Scientist: The target is a heme-binding protein from Pseudomonadota, possibly one domain of it: MTGRSRLFGGLALAVMLPATGANAAQELTLDMAETMADACYARAVEAGWLPVNITILDDGGNLKYFRRMDDAFIGSIQISQLKAKTSAMLPFSTRFVGDEIAYKDPAKPHGIQHVPGVVVFPGGLPIKLADGTPIGSIGISGATADQDEECAQAAIDAIADALQ

The starting minibinder is: MLSEEEKDYVVALAIAGAGVLYEDDLSEEKRHELFDEIDEAGETLESAVEIVKKHIDNFDLEKFGKFLLKRAKFFDPKFENEIKELLKKNS

Predicted starting complex, target first:
């Protein structure tokens, strides 16, 4: 039983549909991570991109799920992990970290690029609830940086209802 | 005295908090000014938080500190204690 019922006067009964109760902050579940990876995988295959590595971290930065598409470059495994870690530490896209923080003025780079493990090119995204609360991150590597980011966004879009 | 690496962590923590919690409170230009000032002058956790407070009209230290606590372990666990001490001083 969730939600409050509110009634106006004795002349009419307003029946409020039960509100979904305020849940504790939603955790990133394994089912969500698998759905995300399936969506990025499907997008990459449909588009004919080079194969990718998919890294999904929880809100503590712990590995939740990893998938390597067949023939994905071994070097991009670590890059997918660094992209996810960057977006977990700094809950922004790795594009935003690069374009809007580290190198907004190339003549005066920020020190944020010196934080160990930070990467500043596209392919990492934070996973956030609708209220902005970070619950995890995803990092994609193996295609172009723009395609990696698009894969990450497709993954997030696939679980959009769970993020509300 | 924080090392250069530790100062970079302070900057990253403060930028993460400001950019997430107050995304709608600042224009793009004001956000860049804030991030630049944190990078230039955020030499301790306390000074970095004061810089953010100066730029945000309705700054909520408890909300900001709780956000930073969840992220301190990504950088250096010592900052957990420093954030807790900052919250105590201002409670």
């Amino acid at each position: 039983m969730t939600g409050r019922s509110r009634l106006f006067g004795g002349l009419a009964l307003a029946v409020m549909l039960p509100a979904t109760g305020a849940n504790a902050a939603q955790e990133l579940t394994l089912d969500m991570a698998e759905t995300m990876a399936d969506a990025c995988y499907a997008r990459a295959v449909e588009a004919g991109w080079l194969p990718v590595n998919i890294t999904i971290l929880d809100d503590g930065g712990n590995l939740k799920y990893f998938r390597r598409m067949d023939d994905a470059f071994i070097g991009s495994i670590q890059i997918s992990q660094l992209k996810a870690k960057t977006s977990a530490m700094l809950p922004f896209s790795t594009r935003f970290v690069g374009d809007e923080i580290a190198y907004k003025d190339p003549a005066k780079p920020h020190g944020i690029q010196h934080v160990p493990g930070v990467v500043v090119f596209p392919g990492g995204l934070p996973i956030k609830l609708a209220d902005g609360t970070p619950i995890g991150s995803i990092g994609i590597s193996g295609a172009t940086a723009d395609q990696d980011e698009e894969c990450a966004q497709a993954a997030i879009d696939a679980i959009a209802d769970a993020l509300q | 005295m924080l090392s250069e690496e530790e100062k970079d962590y302070v900057v990253a923590l403060a930028i993460a908090g400001a950019g997430v919690l107050y995304e709608d409170d600042l224009s793009e230009e004001k956000r860049h000014e804030l991030f630049d000032e944190i990078d230039e002058a955020g030499e301790t956790l306390e000074s970095a938080v004061e810089i953010v407070k100066k730029h945000i009209d309705n700054f909520d230290l408890e909300k900001f500190g709780k956000f930073l606590l969840k992220r301190a372990k990504f950088f250096d666990p010592k900052f957990e204690n420093e954030i807790k001490e900052l919250l105590k001083k201002n409670s």

Colleague: All structures and binding changes here are computed rather than measured.

Scientist: What does Glu5→Ile/Val20→Met/Asp36→Glu in the binder do to binding?

Colleague: Predicted binding improves. Ile5 packs against target Pro116, which glutamate only grazed. Met20 keeps valine's contacts with target Pro91 and Phe92 and also reaches Lys128 and Pro134. Glu36 trades a hydrogen bond to target His110 for a salt bridge with Lys108, while binder His32 loses its hydrogen bond to target Glu100. Longer reach and added nonpolar contact may help, but no single change can take the credit. All three carry forward into the current lead.

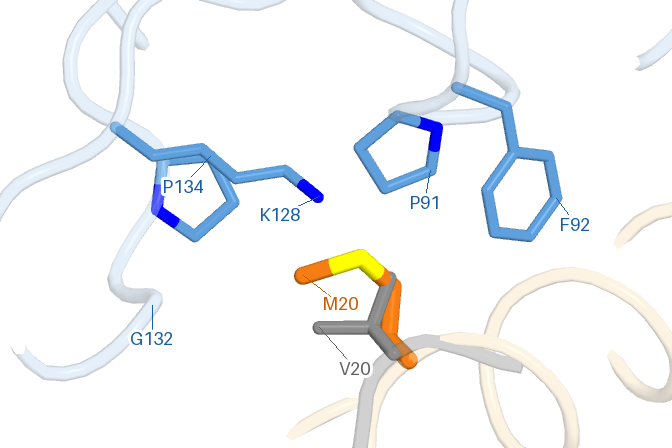
Val20→Met near target Pro91, Phe92, Lys128 and Pro134, with the old side chain gray, the new one orange and target residues blue. These views use one predicted model apiece and draw its polar contacts as dashes; the description keeps to bonds found in a majority of the models.

Scientist: If we make Gly19→Met, do we lose affinity?

Colleague: Yes, predicted affinity falls. In the binder's first helix, methionine packs against target Phe92, which glycine hardly reached. Binder Asp8 also meets target Val115, and binder His32 regains its hydrogen bond. These added contacts don't explain the drop. Gly19 stays.

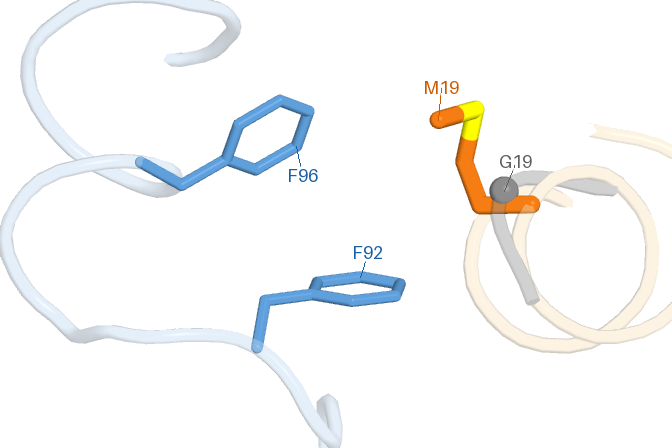
Gly19→Met beside target Phe92 and Phe96.

Scientist: Does Ala16→Val/Arg31→Lys/Phe75→Val improve affinity?

Colleague: No, predicted affinity drops sharply, with no reliable placement on the target. Ala16 lightly contacts the target's Met89 to Phe92 stretch, Arg31 lies against target Phe96 and pairs with Glu100, and Phe75 covers target Met89 and Val115. Crowding, shorter reach or lost packing could each contribute.

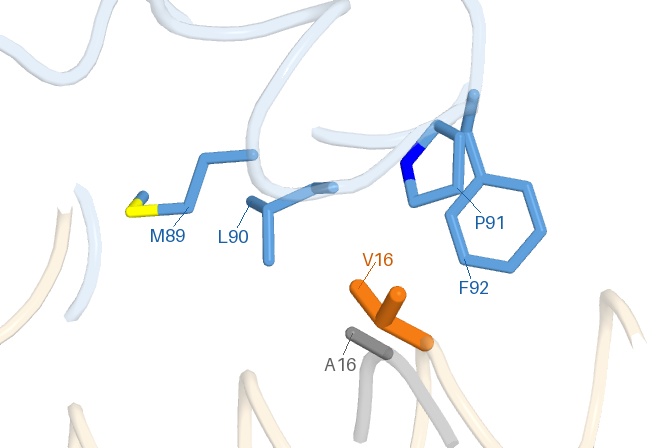
Ala16→Val beside target Met89, Leu90, Pro91 and Phe92.

Scientist: Verdict on Ile15→Val/Ala16→Phe/Arg31→Lys?

Colleague: Strongly detrimental in the prediction, leaving the complex uncertain. Valine trims the side chain resting on target Ile101, phenylalanine adds a ring near target Leu90, and lysine keeps arginine's charge but not its flat tip. Their effects can't be separated.

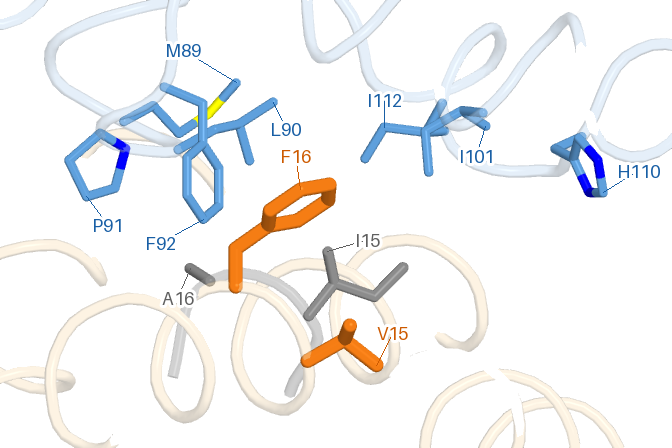
Ala16→Phe/Ile15→Val near target Leu90, Phe92 and Ile101.

Scientist: True or false: with Ile5→Leu/His32→Asp/Arg71→Trp, binding falls short of the current lead.

Colleague: True, it is predicted to bind far less well, with no trustworthy arrangement. In the lead, Ile5 meets target Pro116, His32 rests on target Lys104, and Arg71 hydrogen-bonds to the backbone of target Ala88. Tryptophan may not reproduce that bond, and aspartate may be repelled by target Glu100.

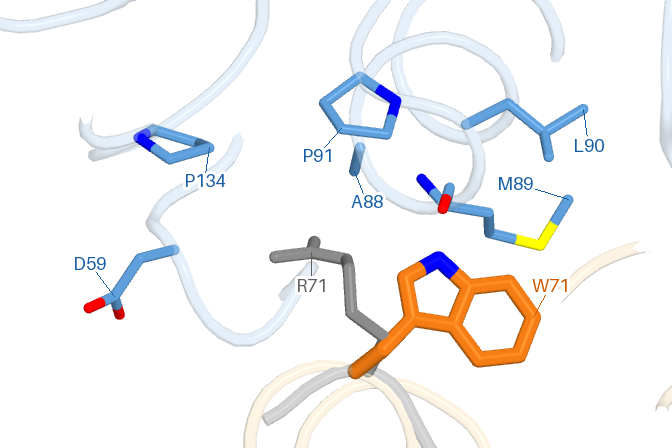
Arg71→Trp, overlaid on the earlier design's pose, near target Ala88, Met89 and Pro91.

Scientist: Summarise the effect of Phe75→Leu.

Colleague: Greatly reduced predicted binding, without a dependable fit. The ring, on the binder's fourth helix, packs against target Met89 and Val115. Leucine is also hydrophobic, so size or flat shape probably matters, consistent with the earlier valine variant.

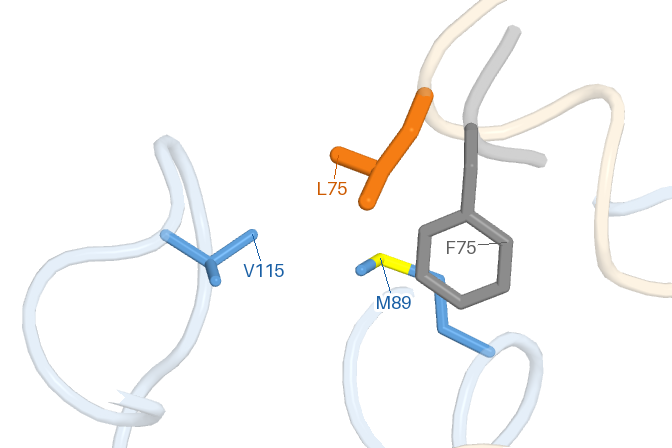
Phe75→Leu beside target Met89 and Val115.

Scientist: Does Ile15→Tyr cost us affinity?

Colleague: Yes, predicted affinity falls steeply, and the binder's placement becomes unclear. Isoleucine makes a compact nonpolar contact with target Ile101. A larger, hydroxyl-tipped ring may not fit there.

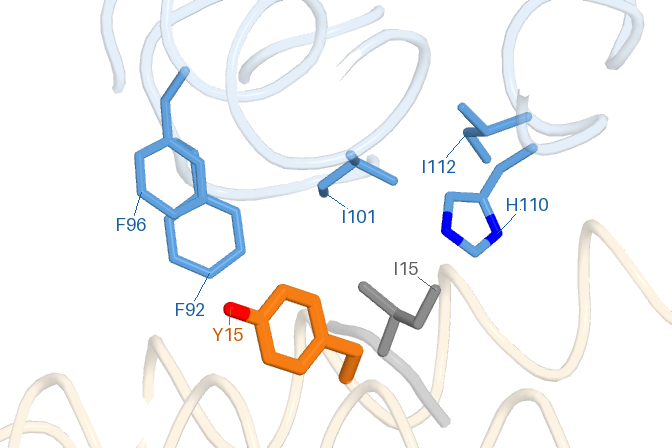
Ile15→Tyr among target Phe92, Phe96, Ile101 and Ile112.

Scientist: Can you tell me whether Phe74→Met improves affinity?

Colleague: Yes, predicted affinity improves. Methionine keeps the ring's contacts with target Gly60, Ala88 and Met89 but leaves Gly61. Binder Asp8 and Ala12 now meet target Val115 as binder Phe75 loses it, and binder Arg71 gains packing on target Pro91. A slimmer, flexible side chain may let the helices settle better. This becomes the current lead.

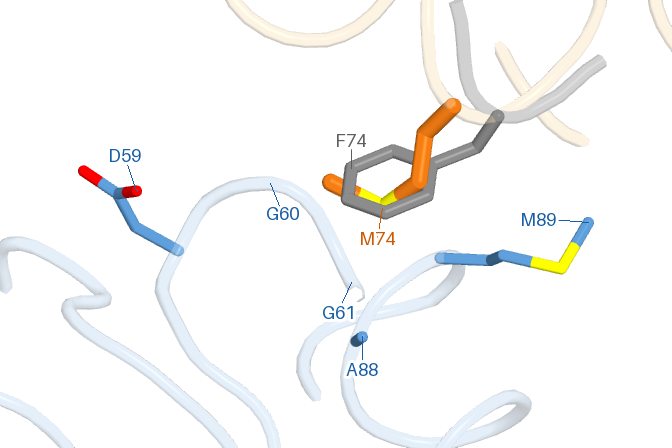
Phe74→Met beside target Gly60, Gly61, Ala88 and Met89.

Scientist: Your verdict on Ala16→Ile?

Colleague: Highly detrimental in the model, with no convincing complex. Alanine's methyl group now sits against target Leu90. This change stands alone and agrees with the valine and phenylalanine variants, suggesting little room for anything larger.

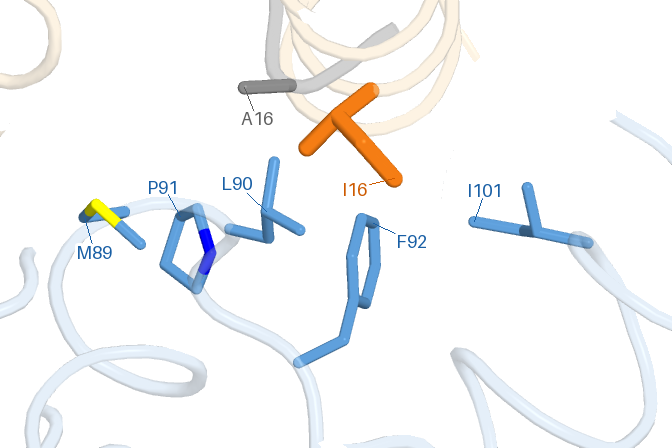
Ala16→Ile near target Met89, Leu90, Pro91 and Phe92.

Scientist: True or false: Ile15→Gly weakens binding.

Colleague: True, predicted binding is much weaker and the docking uncertain. Glycine removes the side chain touching target Ile101 and can loosen a helix. Since tyrosine also fares badly, this spot seems to need a close match in size and shape.

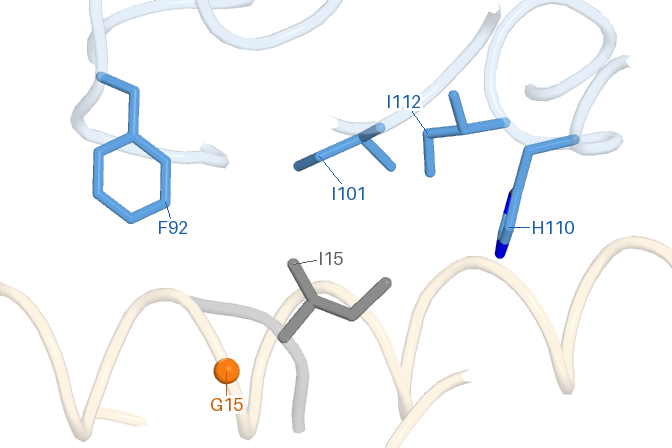
Ile15→Gly near target Phe92, Ile101 and Ile112.

Scientist: How does Arg31→Val/Phe67→Gln/Arg71→Trp affect binding?

Colleague: Predicted binding is greatly reduced, and no clear orientation emerges. Valine cannot form Arg31's salt bridge with target Glu100. Arg71's hydrogen bonds to the backbone of target Ala88 and Met89 are also at stake, whereas Phe67 only brushes target Pro91. The arginines are plausible causes, but neither is isolated.

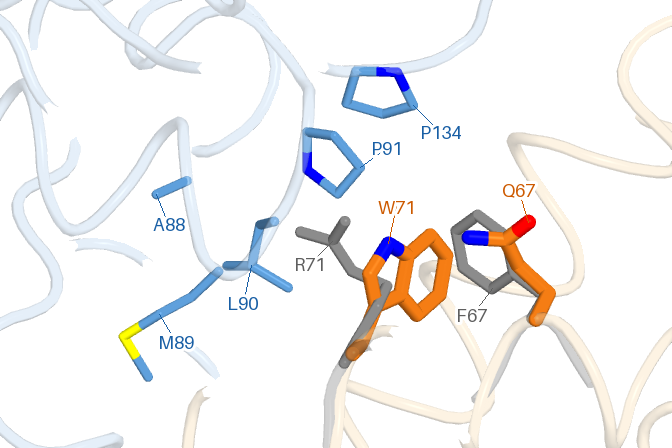
Arg71→Trp/Phe67→Gln, overlaid on the earlier design's pose, near target Ala88, Met89 and Pro91.

Scientist: If we make Arg71→Ala, do we lose affinity?

Colleague: Yes, heavily in the prediction, and the binding geometry is unresolved. Alanine can neither bond to the backbone of target Ala88 and Met89 nor replace arginine's packing on Pro91. With the tryptophan variants, this suggests a need for a long hydrogen-bond donor.

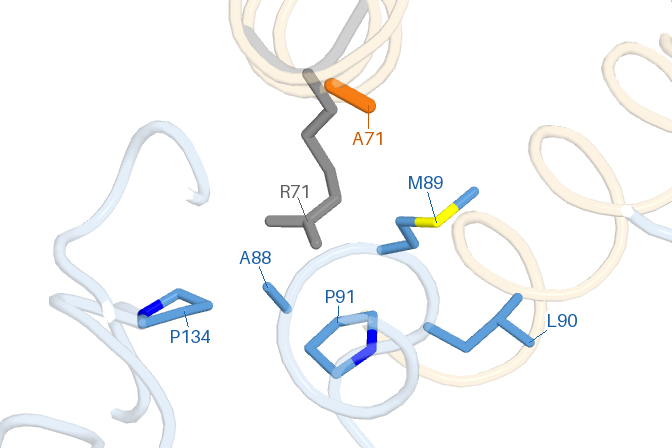
Arg71→Ala, overlaid on the earlier design's pose, near target Ala88, Met89 and Pro91.

Scientist: Is affinity improved by Met20→Val/Arg71→Leu/Met74→Asn?

Colleague: No, predicted affinity plunges, with no credible placement. Valine shortens the reach toward target Lys128 and Pro134, leucine lacks arginine's hydrogen-bonding groups, and asparagine brings polarity beside target Ala88 and Met89. Losing Arg71 might suffice, so we learn little about the other two.

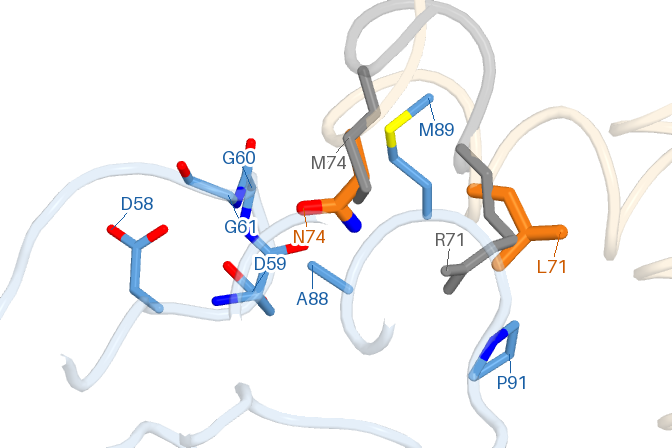
Met74→Asn/Arg71→Leu, overlaid on the earlier design's pose, near target Gly60, Ala88, Met89 and Pro91.

Scientist: Verdict on Ala12→Ser/Ala16→Phe/Arg31→Phe?

Colleague: Very detrimental as modelled, leaving the interface undefined. Serine adds a hydroxyl where Ala12 meets target Val115, and position 31 loses its charge opposite target Glu100. Bulk at position 16, against target Leu90, could account for the result by itself.

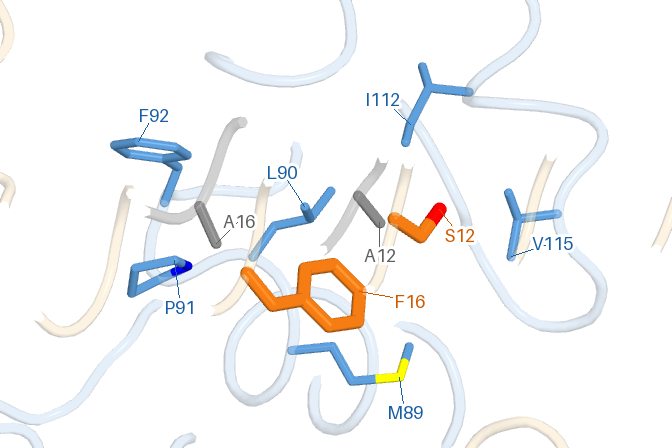
Ala16→Phe/Ala12→Ser near target Leu90, Ile112 and Val115.

Scientist: True or false: Ala12→Pro/Phe35→Tyr/Asp39→Asn binds less well than the current lead.

Colleague: True, far less well by prediction, and where it sits is doubtful. Proline could distort the first helix beside target Val115. Phe35 packs against target Ile101 and makes a backbone hydrogen bond with His110, while Asp39 touches target His110 and bonds to Gly111's backbone. An added hydroxyl or lost charge might disturb these, but the cause remains open.

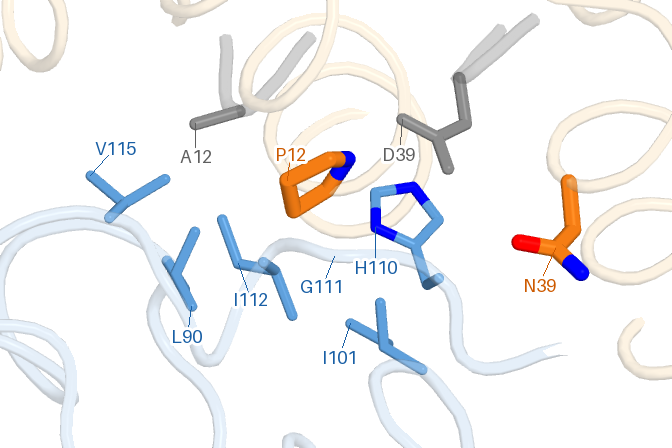
Ala12→Pro/Asp39→Asn near target His110, Gly111 and Val115.

Scientist: Summarise the consequence of Tyr9→Trp/Ile15→Ser/Asp39→Asn.

Colleague: Much weaker predicted binding, with no settled arrangement. Tryptophan enlarges the ring lying on target Val115 and Pro116, and asparagine removes the charge near target Gly111. Small, polar serine probably packs poorly against target Ile101, echoing glycine, though the others may contribute.

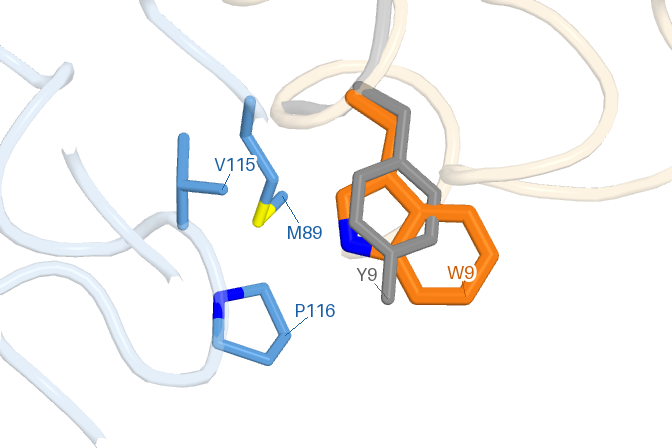
Tyr9→Trp, overlaid on the earlier design's pose, beside target Met89, Val115 and Pro116.

Scientist: Do we lose affinity with Ile15→Lys?

Colleague: Yes, predicted affinity falls sharply. Lysine still touches target Ile101 and adds a hydrogen bond to its backbone, but the binder shifts. Binder Asp8 moves to target Gly111 and binder Ile5 gains target Val115, while the contacts of binder Asp8 and Ala12 with Val115 and of binder Tyr9 with target Pro116 disappear. Accommodating a long, charged side chain apparently costs more than the new bond returns.

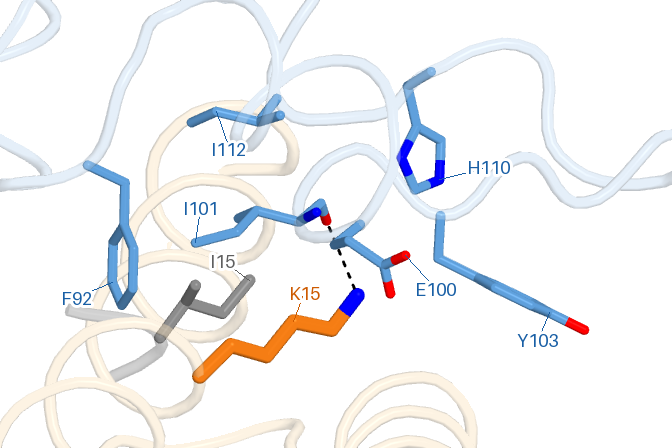
Ile15→Lys near target Phe92, Glu100, Ile101 and His110.

Scientist: Which design is best overall?

Colleague: The one carrying Glu5→Ile/Val20→Met/Asp36→Glu/Phe74→Met, predicted to bind far better than the start, with a confidently modelled interface: MLSEIEKDYVVALAIAGAGMLYEDDLSEEKRHELFEEIDEAGETLESAVEIVKKHIDNFDLEKFGKFLLKRAKMFDPKFENEIKELLKKNS

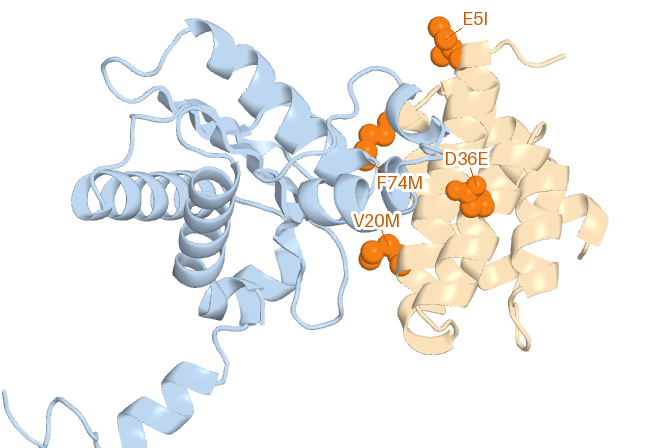
The final complex, with the target pale blue, the binder pale orange and side chains that differ from the start as orange spheres.

Scientist: What does this target want from a binder?

Colleague: The predictions favor closely fitted nonpolar contacts supported by polar bonds. Single changes give the clearest evidence: binder Ile15 against target Ile101, small Ala16 against Leu90, Arg71 bonding to the backbone of Ala88 and Met89, flexible Met74 beside Gly60, and aromatic Phe75 on Met89.

Other features are tested only in combination. Binder Ile5, Tyr9 and Ala12 cover target Val115 and Pro116, and binder Met20 spans target Pro91 to Pro134. On the second helix, binder Phe35 meets target Ile101, Asp39 bonds to target Gly111, Arg31 pairs with target Glu100, and Glu36 pairs with target Lys108.

The predictions argue against enlarging binder Ala16, putting methionine at 19, shrinking Phe75, or replacing Ile15 or Arg71. An added contact alone is no assurance of better predicted binding.